Q: A tryptophan followed by a run of prolines stands out at this site on an NTF2-like protein from Aspergillaceae. The binder is a nanobody, numbered sequentially along its chain.

Target: MWWTPATQPRPLTTLPPPSSDEIEAIISVTKGFLAALNTKSSVEFDKYCVRAGGMSLWPPPPTLPRFCTIGAFVEQIAKVTDDIDERIWDPEVKAYGLGNLAAVWAPFRAKINGIVDHVGVELFILHKMNGEWKVTGLADSCRLPTEEEKQLLH

Starting nanobody: QVQLQESGGGLEQAGDSLRLSCAASGLTESDGTIGWFRQAPGKEREFVAYITWDGIFIYYTNSVKGRFTISRDNAKNTVYLQMNSLKPEDTAVYYCARIDDPGLSRFRRPELYWGQGTQVTVSS

A model of the two together, with the target as the first chain:
């Protein structure tokens, strides 16, 4: 048996793409993390994230950027008395099929006490561990809404 | 007690340069973020730029990027706004402010401590 050169294009990945069920699971965990803001409960957050994970938040000026652990963020959310309602739409998911890494890129808006307070984009990093996806990182960039956005984003 | 005094405003022509100063007293080395804001006639006060005490974070509103530069001299307790390539749209009262941000959550707004303001007028 003699050597032959490789003549076929190589795949861009070494793993199969994720199933639709796995994509839905990733999105579900992402949305669960966001819903935990409304509960402000560390127990609810613990369902969806790893406290040692990192956060890189860039709010509208003059509020300064914040770089902290998810655990520190969870502790600060417990002290917030305002109602928080943060939602995403049209999430874009990247993941390896049988791998343990995913990213979710999504536009978002946050309501504070029923009023749209800021809008932007979030990037979630998730890892699969013991058969479960959890948020291990979050970054955002956001701004104040326009008058149109205050009226249109529900 | 932090006190802020702006100076350096004036009447300029489009394309000219102007440097504003914010003399600040009572700042601590660990908590001295200063911002510039402006208020044009008939409009709300808007953010222009900030600089942290250590200079690690500097941020500009989009309309001034590449034209304005914020800097500080901590030995003199002074923050500067160098305004190049001035436009008539830059006409406003300019305020410096101490930004007191506890850094705990993006859901809490900072407290702002204002100076008196200095007028900048740019004619075409």
């Amino acid at each position: 048996m003699w050597w032959t050169p490789a003549t076929q294009p190589r795949p861009l990945t070494t793993l199969p793409p994720p199933s639709s069920d796995e994509i839905e699971a990733i999105i579900s965990v992402t949305k669960g993390f966001l819903a935990a803001l409304n509960t402000k409960s560390s127990v609810e957050f613990d369902k969806y994230c790893v406290r040692a994970g990192g956060m890189s938040l860039w709010p509208p000026p003059p509020t300064l950027p914040r770089f902290c652990t998810i655990g520190a963020f969870v502790e600060q959310i417990a002290k917030v008395t305002d109602d928080i309602d943060e939602r995403i739409w049209d999430p874009e998911v990247k993941a390896y099929g049988l791998g343990n890494l995913a990213a979710v890129w999504a536009p978002f808006r946050a309501k504070i006490n029923g009023i749209v307070d800021h809008v932007g984009v979030e990037l979630f990093i998730l890892h699969k561990m013991n058969g479960e996806w959890k948020v291990t990182g979050l970054a955002d960039s956001c701004r104040l809404p326009t008058e149109e956005e205050k009226q249109l984003l529900h | 007690q932090v006190q802020l005094q702006e100076s350096g405003g004036g009447l300029e022509q489009a394309g000219d340069s102007l440097r504003l100063s914010c003399a600040a007293s009572g700042l601590t080395e660990s908590d001295g973020t200063i911002g510039w804001f402006r208020q044009a006639p008939g409009k709300e006060r808007e953010f222009v730029a900030y600089i942290t005490w250590d200079g690690i974070f500097i941020y500009y509103t989009n309309s001034v990027k590449g034209r304005f530069t914020i800097s500080r001299d901590n030995a003199k307790n002074t923050v500067y706004l160098q305004m190049n390539s001035l436009k008539p749209e830059d006409t406003a009262v300019y305020y410096c402010a101490r930004i007191d941000d506890p850094g705990l959550s993006r859901f809490r707004r900072p407290e702002l401590y204002w100076g008196q303001g200095t007028q900048v007028t740019v004619s075409s």

How do the two meet?

A: Every structure and effect described here comes from computer prediction, not measurement. The target's Trp58 and the proline-rich stretch after it lie against the binder's framework, CDR2 and parts of CDR3. Within CDR3, Phe107 rests among target isoleucines, while Arg106 and Arg109 pair with acidic side chains.

Q: Is predicted binding enhanced by Tyr50His/Tyr59Glu/Gly103Thr?

A: No, diminished, and the starting design remains the running best. In CDR2, Tyr50 covers target Pro61 and Leu64, and Tyr59 covers Trp58 and Pro61. More polar replacements may suit that nonpolar surface poorly, but the mutant has no reliable placement, and the CDR3 change at Gly103, beside target Arg66, could also matter.

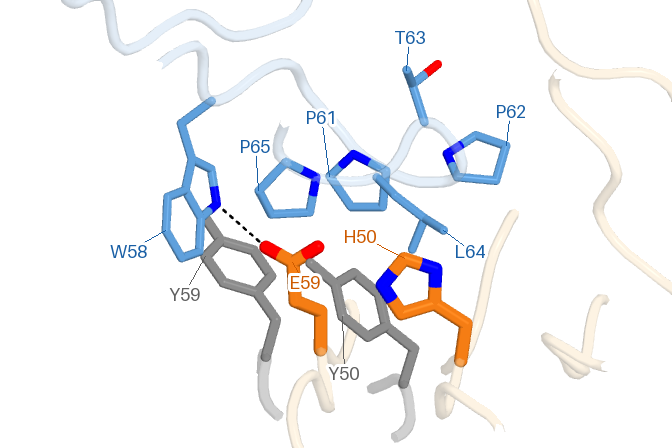
Tyr50His and Tyr59Glu near target Trp58, Pro61 and Leu64, with old side chains gray, new ones orange and target residues blue. In every panel, a dashed line is a polar contact in that particular model; the text goes by what most predictions agree on, which may be fewer bonds.

Q: Is Tyr59Phe/Leu104Val/Arg106His worth pursuing?

A: Not for predicted binding; it's about unchanged. Phe59 keeps target Pro61 but loses Trp58, and Val104 meets Gln76 as leucine does. His106 retains the contact with Pro59 and hydrogen bond to His118, but gives up arginine's salt bridges to Glu86, Glu122 and Asp140. The contacts don't explain why that costs so little.

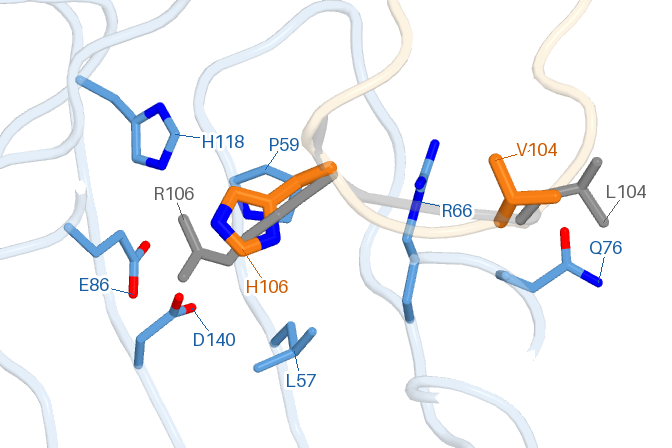
Arg106His and Leu104Val with target Gln76, Glu86, His118 and Asp140.

Q: So if I introduce Ser105Val/Phe107Tyr/Pro110Ala, does predicted binding go down?

A: No, it holds steady. Tyr107 keeps phenylalanine's contacts with target Ile77, Ile84 and Ile112, reaches Leu37, Phe73 and His118 as well, and hydrogen-bonds to Glu86. However, Ala110 loses target Pro62, and Val105 only grazes Arg66. Gains and losses may cancel, and none of these substitutions is kept.

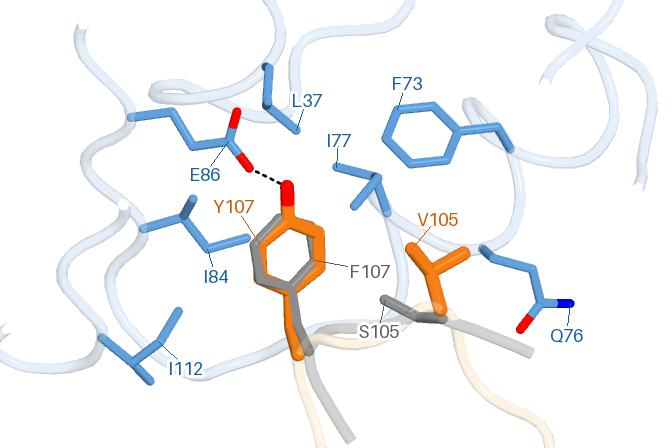
Phe107Tyr and Ser105Val with target Phe73, Ile77, Ile84 and Glu86.

Q: Good or bad for binding: Tyr50Asn/Ser105Leu/Arg109His?

A: Bad, by prediction. The substitutions remove the ring lying on target Pro61 and Leu64, enlarge a side chain near Arg66 and Val80, and replace Asp117's salt-bridge partner with a mostly neutral residue. Any could contribute, since the model cannot settle on an arrangement for this complex.

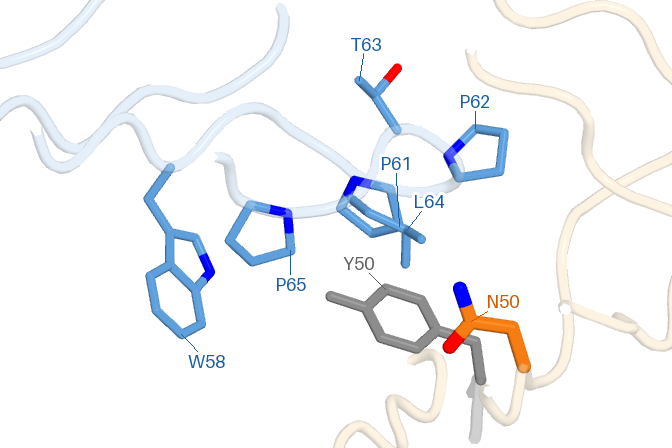
Tyr50Asn beside target Pro61 and Leu64.

Q: Is it correct to say that Thr33Met/Leu104Thr/Pro110Leu is predicted to outperform the running best?

A: Incorrect; it underperforms badly. Originally, Thr33 in CDR1 brushes target Leu64, Leu104 meets Gln76, and Pro110 sits against Pro62 and Thr63. Longer side chains at 33 and 110 might crowd the target's loop, but there is no trustworthy structure to confirm it.

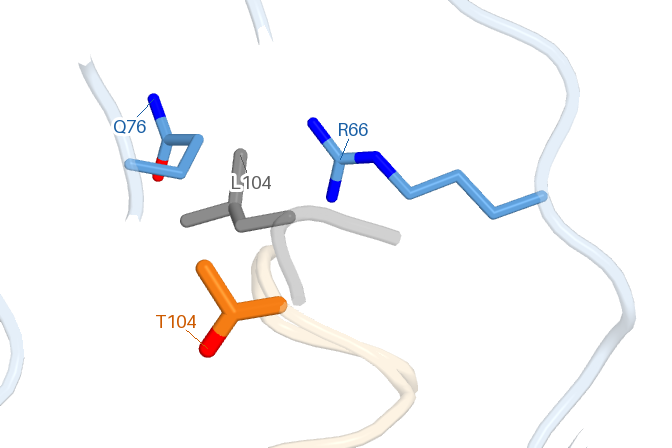
Leu104Thr, laid onto the earlier design's pose, near target Arg66 and Gln76.

Q: Does Arg109Lys enhance predicted binding?

A: No, it's essentially unaltered, so arginine stays. Lysine forms the same salt bridge to target Asp117, suggesting that either positive side chain serves at this CDR3 position.

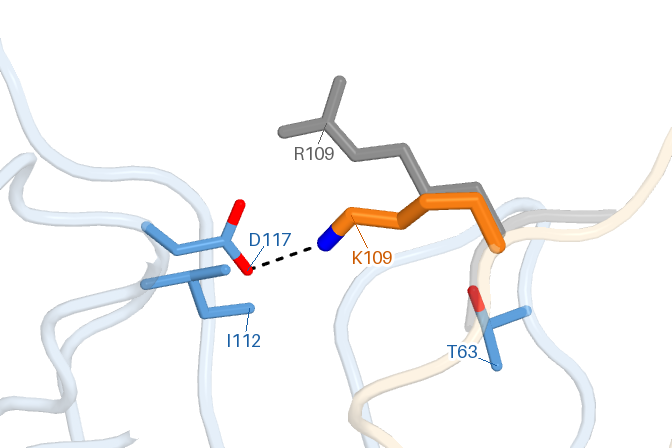
Arg109Lys beside target Asp117.

Q: Is Arg106Lys/Phe107Tyr/Arg108Thr worth pursuing?

A: Yes, it is predicted to bind far better and becomes the running best. Lys106 keeps target Pro59 and the salt bridges to Glu86 and Asp140, though not the links to Glu122 and His118. Tyr107 again extends to Leu37, Phe73 and His118, with a hydrogen bond to Glu86. Thr108 is peripheral, like the arginine it replaces.

Tyrosine plausibly suits a greasy pocket with an acid within reach of its hydroxyl. Yet it brings no net gain alongside Ser105Val and Pro110Ala, so the credit here belongs to the combination.

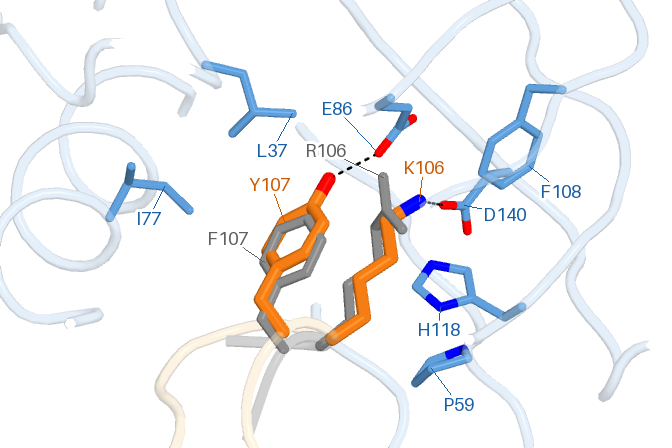
Phe107Tyr and Arg106Lys with target Leu37, Ile77, Glu86 and Asp140.

Q: So if I introduce Thr33Phe/Tyr59Phe/Tyr107Lys, does predicted binding go down?

A: Yes, it drops sharply, leaving no dependable pose. Lysine replaces the ring among the target's isoleucines with a charge that would be costly to bury. That is a likely cause, though Phe33 also adds bulk at target Leu64. Phe59, facing Trp58 and Pro61, is less suspect because an earlier mutant tolerates it.

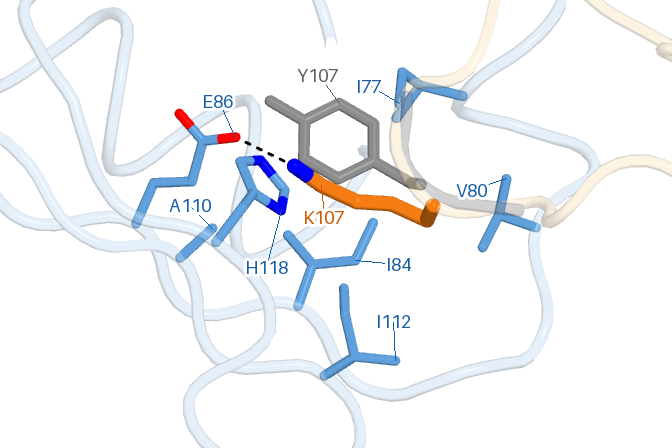
Tyr107Lys among target Ile77, Ile84, Glu86 and Ile112.

Q: Good or bad for binding: Leu104Gly?

A: Good, the model predicts, and it is carried forward. Leucine's contact with target Gln76 disappears, and Gly104 hydrogen-bonds through its backbone to Arg66. The gain comes even though binder Tyr107 loses Leu37 and Phe73. Glycine's freedom of shape probably lets CDR3 turn its backbone toward the arginine.

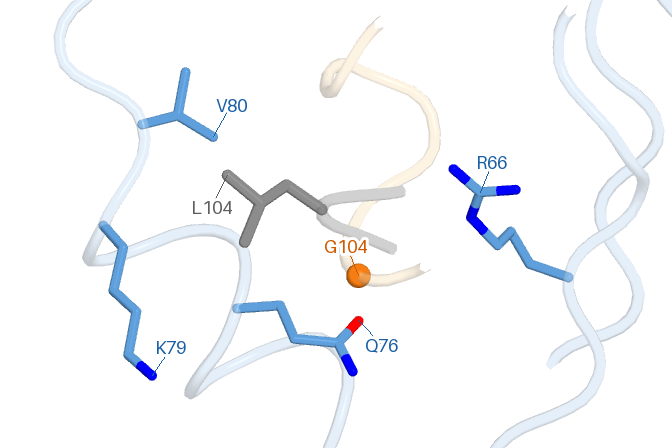
Leu104Gly near target Arg66 and Gln76.

Q: Is it correct to say that Ser105Asn outperforms the running best in predicted binding?

A: Incorrect; it underperforms. Ser105 now has a backbone hydrogen bond to target Arg66 and rests on Gln76, whereas asparagine only skims both. Binder Asp101 loses its salt bridge to Arg66, and Lys106 loses Leu57 and its current hydrogen bond to His118. Asparagine seems to unsettle the loop, and Tyr107 regaining Phe73 doesn't make up for it.

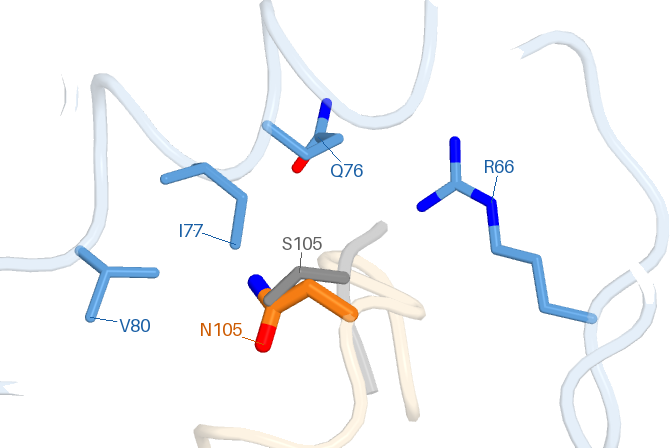
Ser105Asn with target Arg66, Gln76 and Val80.

Q: Is predicted binding enhanced by Ser105Thr/Thr108Asp/Arg109Lys?

A: Yes, enhanced, making this the running best. Thr105 preserves serine's contacts with target Arg66 and Gln76 and adds Phe73 and Ile77, plausibly through its extra methyl group. Binder Tyr107 recovers Phe73, and Thr52 meets Leu64.

Asp108 stays at the margin, though its charge may suit nearby Arg66, and Lys109 maintains the bridge to Asp117. Since Arg109Lys is neutral when tried alone, the other substitutions are likelier sources, but neither is isolated.

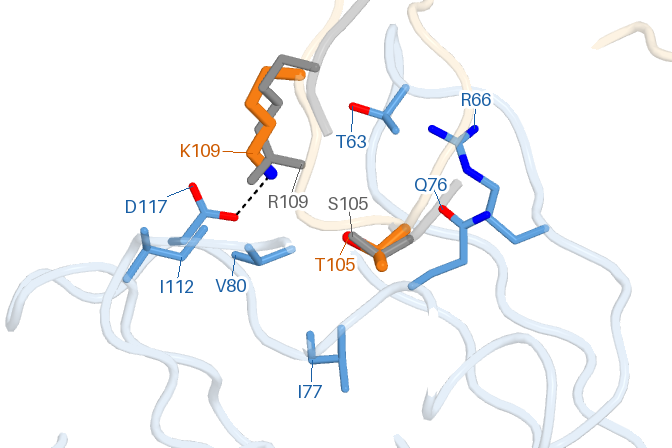
Ser105Thr and Arg109Lys with target Arg66, Gln76, Ile77 and Asp117.

Q: Is Lys106Gln/Lys109His/Leu112Phe worth pursuing?

A: No, it is expected to bind far worse. Gln106 hydrogen-bonds to target His118 and Asp140 but loses Leu57 and the salt bridges to Glu86 and Asp140. His109 hardly reaches Asp117. Phe112 keeps leucine's contact with Pro62, while binder Tyr50, Tyr59 and Ile99 each lose a contact along the tryptophan and prolines.

Removing both positive charges may be the problem. The earlier His106 mutant gives up its salt bridges without a net penalty, so charge at 106 alone is an incomplete explanation.

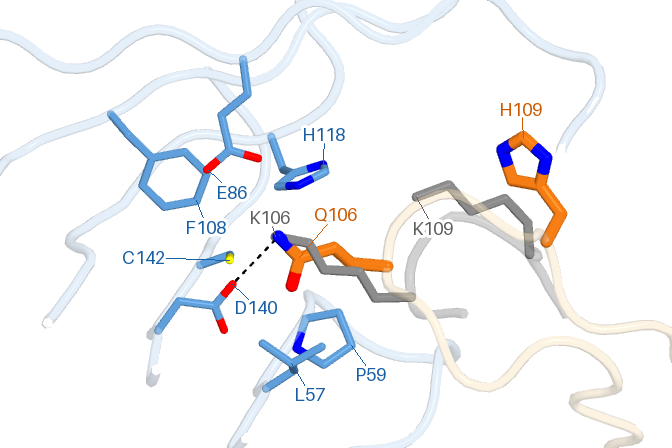
Lys106Gln and Lys109His, with target Leu57, Glu86, His118 and Asp140.

Q: So if I introduce Gly103Ser, does predicted binding go down?

A: Yes, it drops steeply. Ser103 retains glycine's backbone hydrogen bond to target Arg66, but binder Asp101 loses its salt bridge and Thr105 its backbone bond to that arginine. Thr52 also leaves Leu64, although Ile99 gains it and Tyr107 leans on Glu86. Even a small side chain here appears to distort the turn around Arg66.

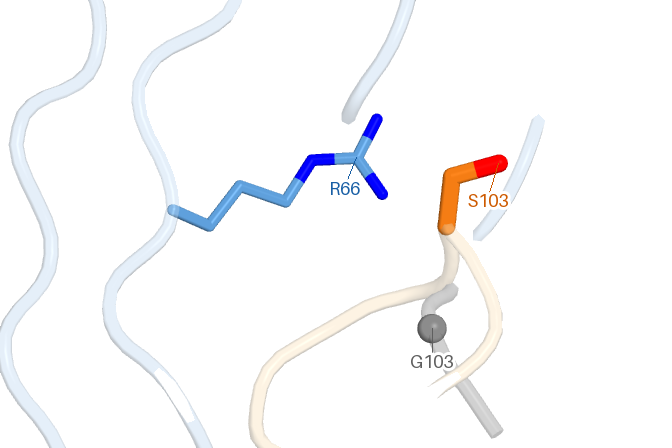
Gly103Ser beside target Arg66.

Q: Good or bad for binding: Phe57Arg/Tyr107Pro/Lys109His?

A: Very bad in the prediction, with no credible docking. The mutant gives up the CDR2 ring on target Trp58, Pro65 and Phe67, the tyrosine in the hydrophobic pocket, and the lysine paired with Asp117. Proline also restricts the CDR3 backbone. These likely costs can't be separated.

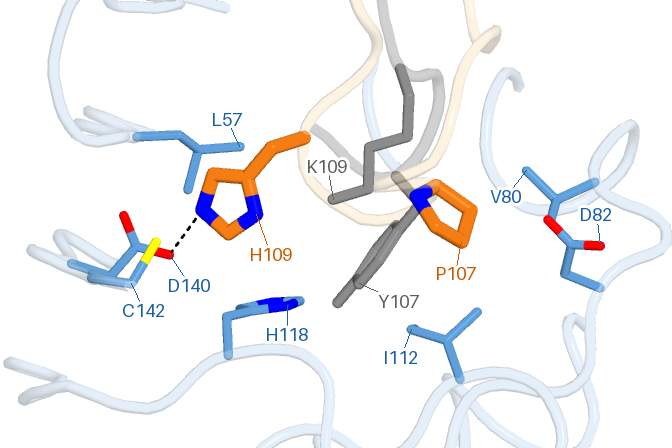
Tyr107Pro and Lys109His, with target Val80, Ile112 and His118.

Q: Is it correct to say that Phe57Trp is predicted to outperform the running best?

A: Incorrect; performance is on par, and phenylalanine stays. Tryptophan still covers target Pro65 and Phe67 but loses Trp58. This patch seems to accept either aromatic, with no reward for extra size.

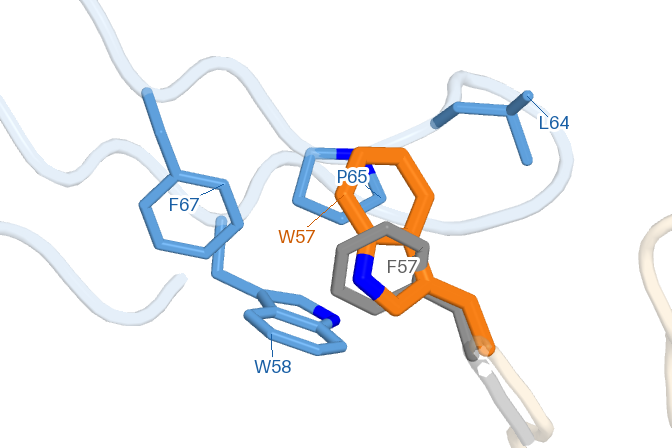
Phe57Trp with target Trp58, Pro65 and Phe67.

Q: Does Thr33Asp/Gly104Arg/Thr105Asp enhance predicted binding?

A: No, it's diminished. Asp33 still touches target Leu64, but Arg104 loses glycine's backbone bond to Arg66 and brings a like charge near it. Asp105 keeps its own backbone bond while losing Phe73, Gln76 and Ile77, and binder Lys106 loses its hydrogen bond to His118. Those losses presumably outweigh the new contacts of Tyr50 with Trp58 and Pro65, and of Ile99 with Leu64.

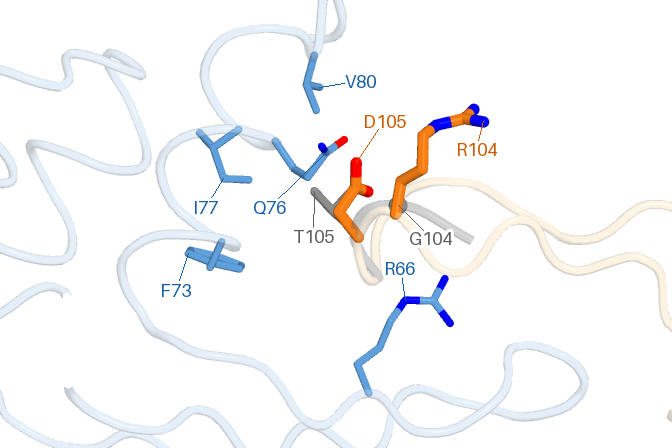
Thr105Asp and Gly104Arg with target Arg66, Phe73, Gln76 and Ile77.

Q: Which design comes out best overall?

A: The one carrying Leu104Gly/Ser105Thr/Arg106Lys/Phe107Tyr/Arg108Asp/Arg109Lys, all in CDR3. It is predicted to bind far better than the start, with a confidently modelled interface.

Its sequence: QVQLQESGGGLEQAGDSLRLSCAASGLTESDGTIGWFRQAPGKEREFVAYITWDGIFIYYTNSVKGRFTISRDNAKNTVYLQMNSLKPEDTAVYYCARIDDPGGTKYDKPELYWGQGTQVTVSS

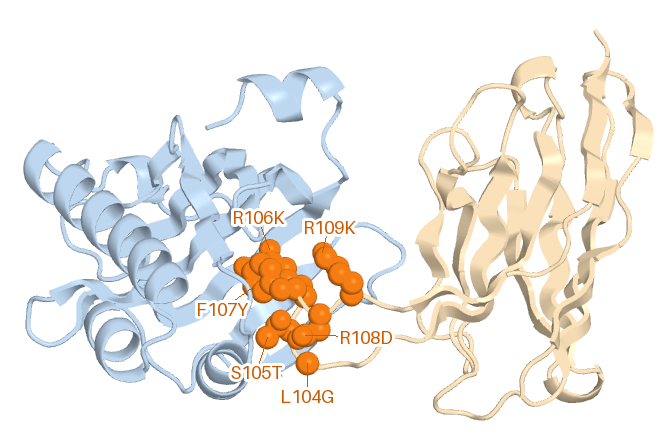
The whole final complex, with the target pale blue, the binder pale orange and side chains that differ from the start as orange spheres.

Q: What does this target want from a binder?

A: The predictions favor nonpolar cover from target Trp58 to Phe67, supplied by binder aromatics at 37, 47, 50, 57 and 59, with Ile99, Pro110 and Leu112 around target Pro62. Target Arg66 is best served by Asp101 and the backbone of Gly103, Gly104 and Thr105. The glycines have the clearest support, each from a single substitution.

The favored design also sets threonine at 105 against target Phe73 and Ile77, and tyrosine at 107 in the isoleucine-lined pocket, bonded to Glu86. Lysine at 106 pairs with Glu86 and Asp140, and either lysine or arginine at 109 pairs with Asp117.

The predictions argue against side chains at 103 or 104 and asparagine at 105. With less certainty, since these changes come only in combinations, they also disfavor removing the rings at 50, 57, 59 or 107, adding bulk at 33, or losing the positive charge at 109.